# Design review: a minibinder against RelE

The target was the addiction module toxin RelE from Methanosphaera stadtmanae.

Target sequence: MIKKDEFTFQNFKGFDKDLRNIRKKCPSLDEDLKGFKAALTVDIKHNAYRVPTNTEKYSKVNKIHSKHYNAYVCKRFRCMESNKGAGQTPFRLTFIYNAEESIIYFIQFYFKGNAEKEDFSKLKTAINILEKKYYY

Starting minibinder: QAGLSPAELAYFREFQRRMDEFRAMGLNSVELNVAVDRLEIEFNAQGIEPSEELRELMAAEENAIFREVLAQ

The two are predicted to dock like this:
Amino acid sequence: MIKKDEFTFQNFKGFDKDLRNIRKKCPSLDEDLKGFKAALTVDIKHNAYRVPTNTEKYSKVNKIHSKHYNAYVCKRFRCMESNKGAGQTPFRLTFIYNAEESIIYFIQFYFKGNAEKEDFSKLKTAINILEKKYYY
Amino acid sequence: QAGLSPAELAYFREFQRRMDEFRAMGLNSVELNVAVDRLEIEFNAQGIEPSEELRELMAAEENAIFREVLAQ
């Protein structure tokens, strides 16, 4: 099944908006996001090109899936300038993964104390947009 | 203070030893993020459910090493 060695990361517009809010609480965000992408890539590669959900870091959003895409939440985003460690951080990040194309789309980024939870509506909307390219 | 069980203390000492190995490798922040991520996954696979005190001590170790790299 191994097709590509490199992963493509793209942001939905809502994610870029979320970054502005997260930057207020995480001054090192740009560097931390680089590290997160690198770690996510390694994690997927070491798990047969699947997001490893047998750890406390990633959970699958079971209600949100399609033929080519699955949705996940990451509960451990490291902010180097936070006074809390990765296991204690309130940061949550959602993404949608296409294993065949090796593409990851970031959808939401939120601070657990300031935002409710993963937004199923946003994830459903994102998957519907992305699946359109397979039909038209 | 000494709230860690002997098993938790051994776990924490090994975590500290691995952090010292990372320090010796001269990793940049991106490389360090990957290394610490893989270590956390390895440690989670051991099946020990860390107490809140142990989690806080491990987080402090992680914060220390990342702050050292940021000071570079």
């Amino acid at each position: 099944m191994i097709k590509k060695d490199e992963f493509t990361f793209q942001n939905f517009k809502g994610f870029d908006k979320d970054l502005r809010n997260i930057r207020k609480k995480c001054p090192s965000l740009d560097e931390d996001l680089k590290g997160f992408k690198a770690a996510l890539t390694v994690d997927i590669k070491h798990n047969a090109y699947r997001v490893p959900t047998n750890t406390e870091k990633y959970s699958k959003v079971n209600k949100i899936h399609s033929k080519h895409y699955n949705a996940y939440v990451c509960k451990r985003f490291r902010c180097m300038e936070s006074n809390k460690g990765a296991g204690q951080t309130p940061f949550r990040l959602t993404f949608i993964y296409n294993a065949e194309e090796s593409i990851i789309y970031f959808i939401q980024f939120y601070f657990k104390g300031n935002a409710e939870k993963e937004d199923f509506s946003k994830l459903k909307t994102a998957i519907n947009i992305l699946e359109k390219k397979y039909y038209y | 203070q000494a709230g860690l069980s002997p098993a938790e203390l051994a776990y924490f000492r090994e975590f500290q030893r691995r952090m010292d190995e990372f320090r010796a490798m001269g990793l940049n922040s991106v490389e360090l993020n990957v290394a610490v991520d893989r270590l956390e996954i390895e440690f989670n696979a051991q099946g020990i459910e860390p107490s809140e005190e142990l989690r806080e001590l491990m987080a402090a170790e992680e914060n220390a090493i990342f702050r050292e790299v940021l000071a570079q």

All structures and binding effects described here were predicted by computation, and none was measured in a laboratory.

## 1. Candidate E49->R

E49->R made predicted binding much weaker, so the starting design remained the baseline. Binder E49, in a loop, lay near the like-charged target E56. Arginine might have turned that repulsion into attraction, yet the candidate had no reliable pose. The contacts did not explain the loss.

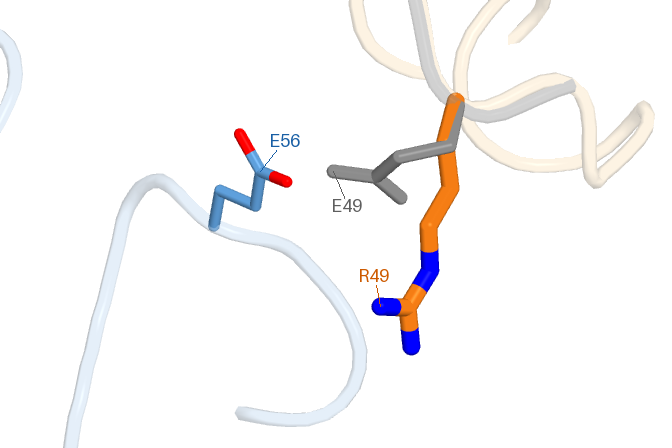
E49->R overlaid near target E56, with the old side chain gray, the new one orange and target residues blue. Dashes in these pictures mark polar contacts in a single prediction; the text follows the consensus of the predictions, so the two can differ.

## 2. Candidate N33->E

With N33->E, predicted binding was stronger, and this became the baseline. In binder helix 2, N33 had rested against target G35. Glutamate kept that contact and added packing and a salt bridge with target R78. The new charge pair probably outweighed the loss of binder S29's packing against target E31.

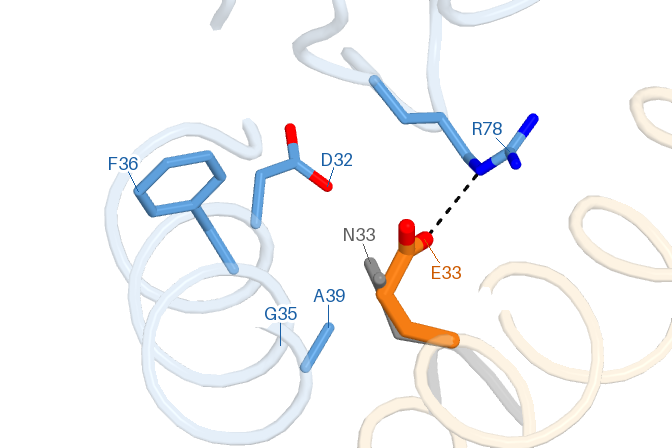
N33->E beside target G35, A39 and R78.

## 3. Candidate N44->E/E62->Q/R67->L

N44->E/E62->Q/R67->L gave much weaker predicted binding and was dropped. No dependable pose emerged, and each replacement was a plausible cause. The first put an acid where binder N44 had touched target E56. In helix 3, the second neutralized a salt-bridge partner of target R78, and the third removed the side chain that hydrogen-bonded to target N83.

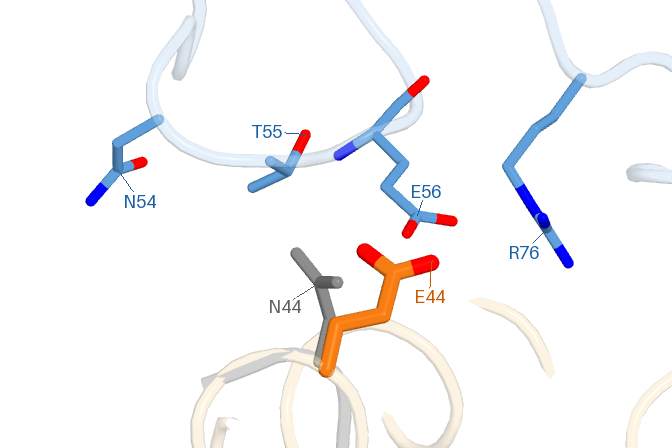
N44->E overlaid near target T55, E56 and R76.

## 4. Candidate V36->E/E49->P/E56->F

Predicted binding was far weaker for V36->E/E49->P/E56->F, leaving the baseline unchanged. Binder V36 had only grazed target R78, binder E49 had sat near target E56, and the binder's own E56 had brushed target Q88. Such marginal contacts did not explain why the candidate could not be placed confidently.

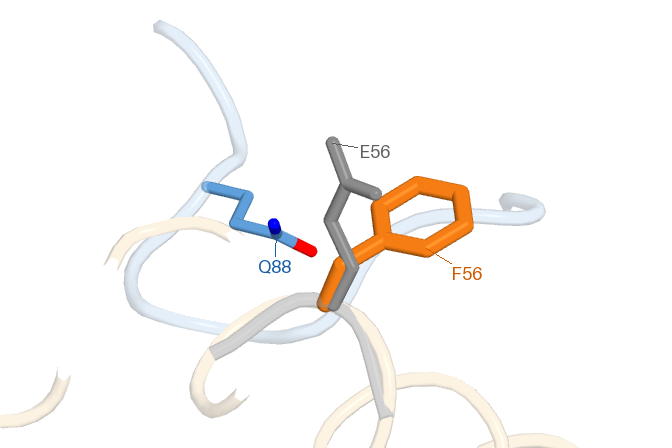
Binder E56->F overlaid near target Q88.

## 5. Candidate V30->Y/E33->D/F66->E

V30->Y/E33->D/F66->E was set aside with much weaker predicted binding. Its pose was uncertain. Tyrosine may have been too bulky where binder V30 met target K34 and G35, and aspartate too short to reach target R78. Glutamate also replaced the ring that binder F66 laid against target R78 and M80. These effects could not be separated.

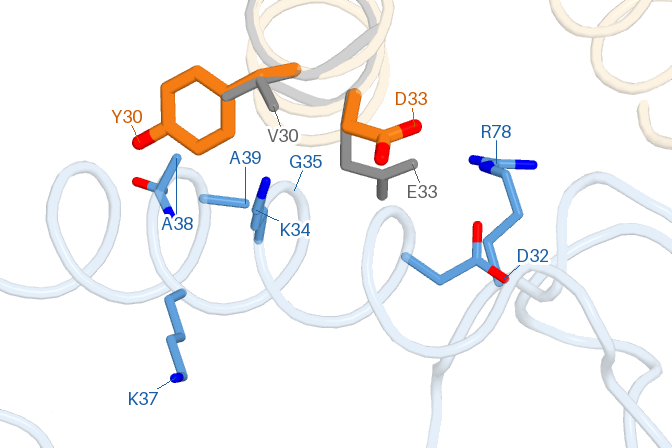
E33->D and V30->Y overlaid near target K34, G35, A38 and R78.

## 6. Candidate L70->A

L70->A sharply weakened predicted binding and was not kept. Binder L70, near the end of helix 3, had packed against target E81, and with alanine no convincing pose was found. This single replacement suggested that the helix end needed a sizeable side chain to seat it against the target loop.

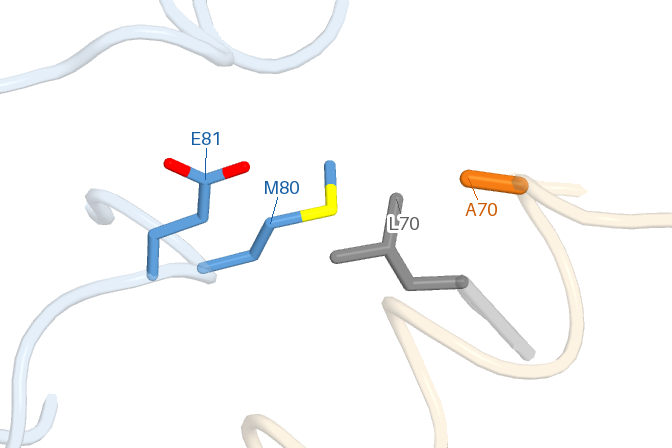
L70->A beside target M80 and E81.

## 7. Candidate E33->I/E52->L/F66->I

For E33->I/E52->L/F66->I, predicted binding was much weaker, and the baseline stood. Binder I33 lost the salt bridge to target R78 and only skimmed target G35 and A39. Binder I66 still packed on target R78 and M80, while L52 made a faint new contact with target Q88.

Elsewhere, binder S29 and V30 lost packing, and new hydrogen bonds from binder R38 and N44 evidently did not compensate. The missing salt bridge was a likely contributor, though it was not isolated.

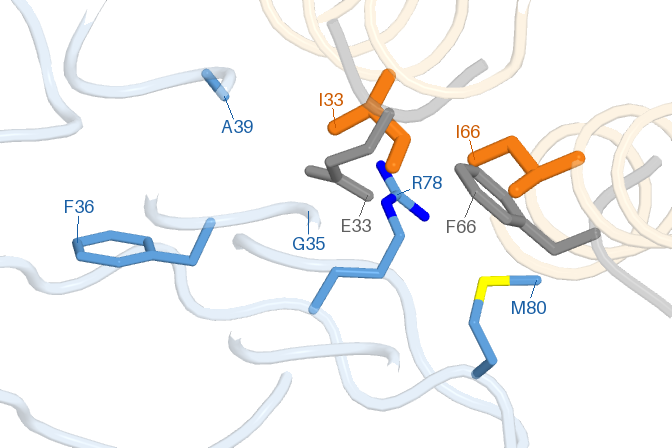
E33->I and F66->I beside target G35, A39, R78 and M80.

## 8. Candidate D37->E/R55->K/A59->D

D37->E/R55->K/A59->D strengthened predicted binding, and all three replacements entered the baseline. The longer binder E37 retained its contact with target A39 and its salt bridge to target K57, and added packing on target V42 and D43, although D43 shared its charge. Binder K55 kept the salt bridge to target E56 without the arginine's unfavorable approach to target R76.

Binder A59 had scarcely reached the target. Aspartate there paired with target R76, packed on G85 and hydrogen-bonded to the backbone of A86 and G87, whose amide groups can suit a short carboxylate. Meanwhile, binder I41 gained contact with target H46, and binder R38 lost its salt bridge to target D43. No one replacement could be given the credit.

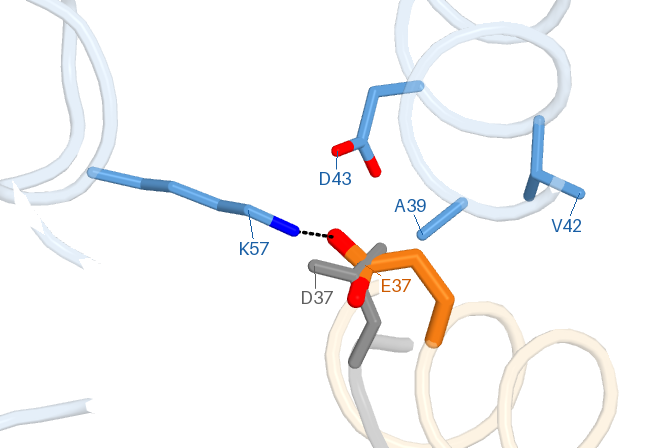
D37->E beside target A39, V42, D43 and K57.

## 9. Candidate K55->R/E56->D/R67->E

Much weaker predicted binding ruled out K55->R/E56->D/R67->E. The binder shifted, and none of the three new side chains held a steady contact. Binder K55's salt bridge to target E56 disappeared, as did binder D59's to target R76. Binder R67 had hydrogen-bonded to the backbone of target E81 and S82. Glutamate cannot normally donate such bonds, which may have loosened helix 3.

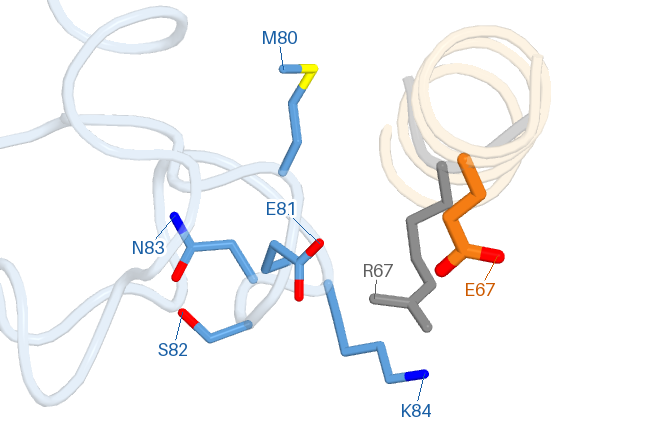
R67->E beside the target loop from M80 to K84.

## 10. Candidate S29->N/E33->R/R38->I

S29->N/E33->R/R38->I left predicted binding far weaker and was discarded. The binder adopted a different pose, with I38 against a hydrophobic patch of target F12, A126, I129 and L130. Gone were binder S29's hydrogen bond to target E31 and binder E33's salt bridge to target R78. Arginine at 33 may have been repelled by R78 while the isoleucine favored the other site.

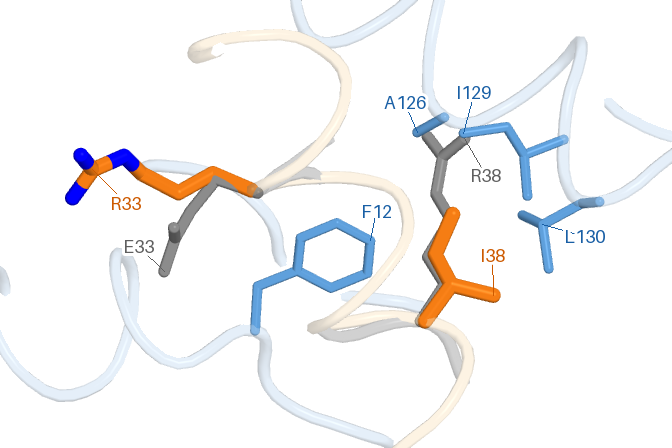
R38->I and E33->R, with the binders superimposed and target F12, A126, I129 and L130 drawn.

## 11. Candidate E56->V/R67->G/L70->E

The baseline also stayed after E56->V/R67->G/L70->E, whose predicted binding was much weaker. The model found no trustworthy pose. Binder E56 had made little contact, but glycine removed R67's hydrogen bonds and tends to destabilize helices. Glutamate at 70 put a charge where leucine had packed against target M80 and the acidic E81. Either change could have released the helix end.

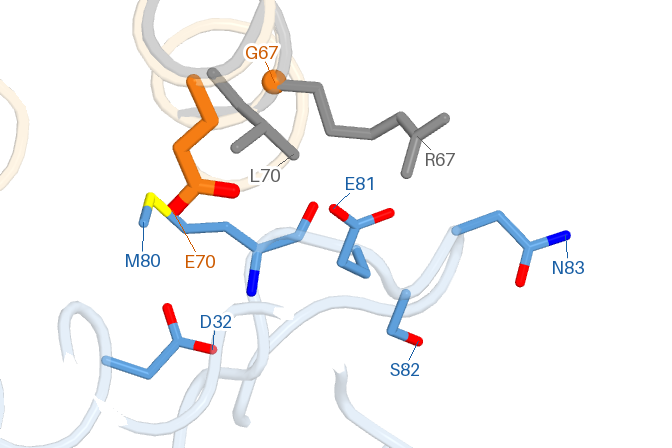
L70->E and R67->G overlaid near target M80, E81, S82 and N83.

## 12. Candidate A7->T/E33->D/E37->D

Predicted binding fell steeply with A7->T/E33->D/E37->D, and the candidate was dropped. Binder A7, in helix 1, had no lasting target contact. The other replacements kept their charges but shortened the partners of target R78 and K57. The lack of a reliable pose hinted that reach mattered, although D37 had paired with K57 in the starting design.

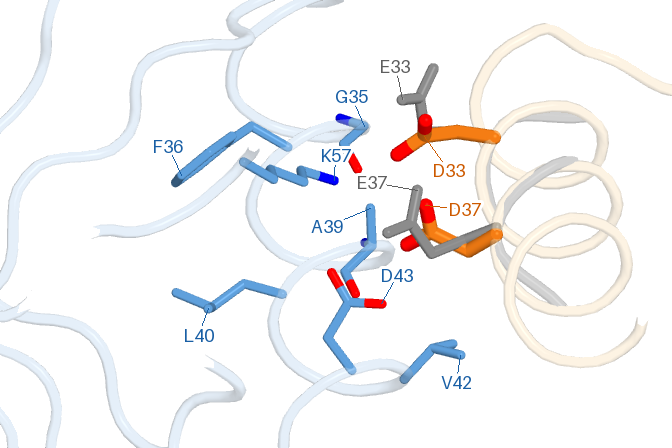
E37->D and E33->D overlaid near target G35, A39, V42 and K57.

## 13. Candidate E31->Q

E31->Q produced much weaker predicted binding and was not adopted. Neither side chain at this helix 2 position touched the target steadily. Even so, binder D59 lost contacts with target G85 and A86, and binder R67 lost its hydrogen bond to target E81. The effect appeared indirect, and its cause was unclear.

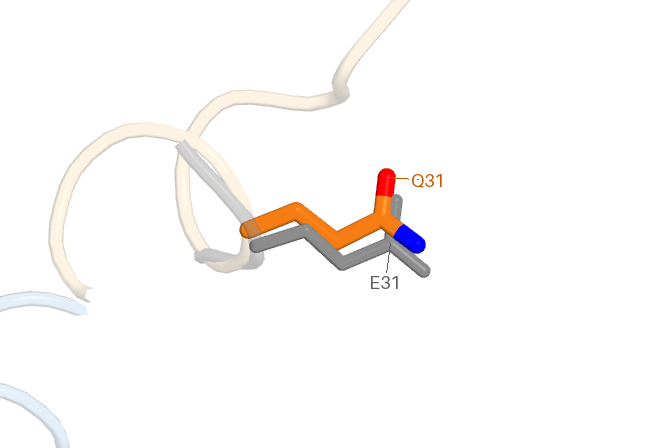
Binder E31->Q, with no target residue close enough to be drawn.

## 14. Candidate R67->F

With R67->F, predicted binding was far weaker, so the baseline kept its arginine. Phenylalanine could not supply the hydrogen bonds to the backbone of target E81 and S82, and the pose became uncertain. This lone replacement suggested that the loop needed a hydrogen-bond donor and that bulk was no substitute.

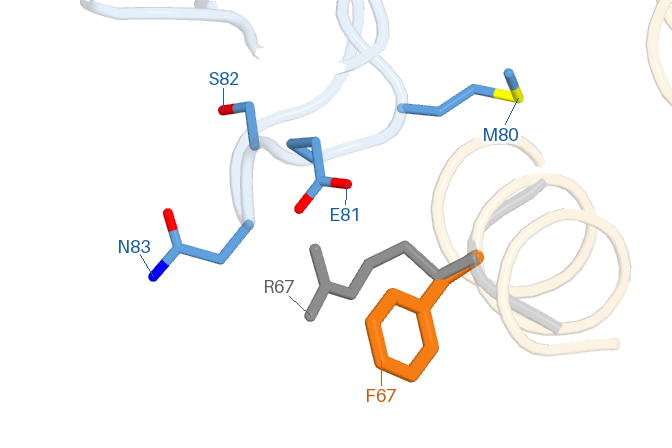
R67->F overlaid near target M80, E81, S82 and N83.

## 15. Candidate M25->Q/R38->E/N44->R

Stronger predicted binding made M25->Q/R38->E/N44->R the new baseline. Binder position 25, in helix 1, had no steady contact before or after. Binder R38 had grazed target V42, and glutamate lightly touched both V42 and H46. Binder N44 had by now lost steady contact, whereas the longer arginine reached target T55. That packing may have helped, but these modest changes did not settle the source of the gain.

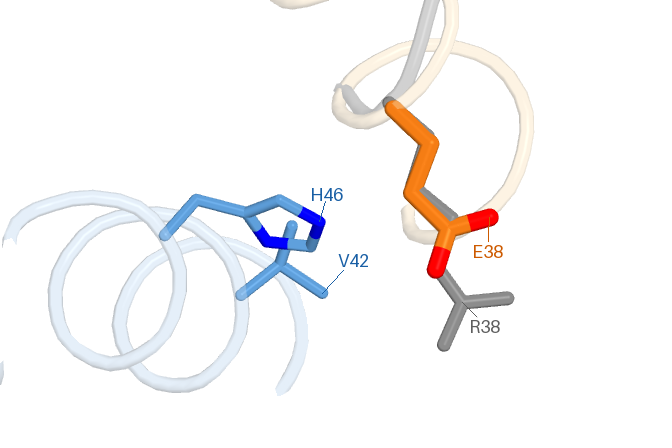
R38->E beside target V42 and H46.

## 16. Candidate E38->I/E56->P/R67->D

E38->I/E56->P/R67->D made predicted binding much weaker and was not carried forward. As in candidate 10, the binder took a different pose with I38 against target F12, A126, I129 and L130. Binder D67 made none of arginine's hydrogen bonds to target E81, S82 and N83. The proline had no steady contact and may also have distorted helix 3.

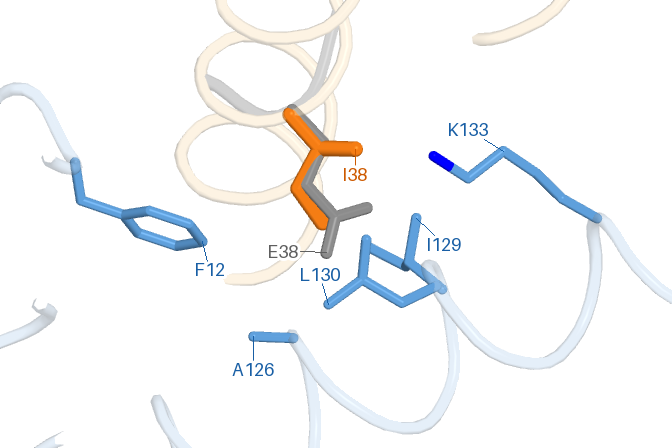
E38->I, with the binders superimposed and target F12, A126, I129 and L130 drawn.

## 17. Candidate E33->D/I41->V/F66->E

For E33->D/I41->V/F66->E, predicted binding was far weaker, and the baseline was retained. No credible pose remained. Two replacements recurred from candidate 5, shortening the acid that paired with target R78 and removing the ring against R78 and M80. Valine also trimmed the side chain that packed on target V42 and H46, so the cause could not be pinned to one position.

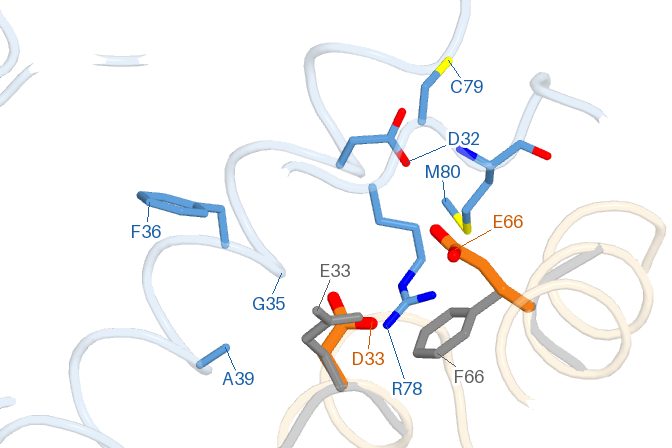
E33->D and F66->E overlaid near target G35, A39, R78 and M80.

## The resulting design and what RelE favored

Candidate 15 was the best overall, with a confidently modelled interface and far stronger predicted binding than the start. It carried M25->Q/N33->E/D37->E/R38->E/N44->R/R55->K/A59->D.

Final sequence: QAGLSPAELAYFREFQRRMDEFRAQGLNSVELEVAVEELEIEFRAQGIEPSEELKELMDAEENAIFREVLAQ

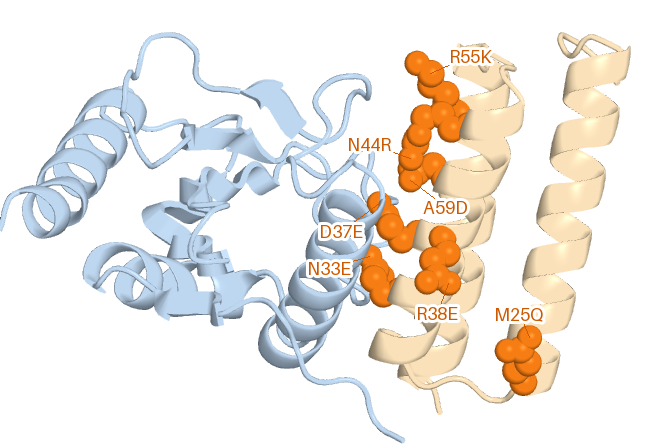
The final complex, with the target pale blue, the binder pale orange and side chains that differ from the start as orange spheres.

The predictions favored binder acids facing the target's basic residues: E33 and E62 at R78, E37 at K57, and D59 at R76 and the neighboring loop backbone. Binder K55 supplied a positive partner for target E56. Along the target helix, binder S29 hydrogen-bonded to E31, and the aliphatic V30, V34 and I41 packed between K34 and H46. At the target loop from M80 to G85, the favored binder had hydrophobic F66 and L70 beside hydrogen-bonding N63 and R67.

Single replacements gave the firmest support for glutamate at 33, arginine at 67 and leucine at 70. They also argued against E31->Q and E49->R in the binder, for reasons the contacts left open. On the less certain evidence of combined replacements, the predictions disfavored shortening or uncharging E33, placing an acid at 66, and using isoleucine at 38, which twice accompanied a move to a different target surface.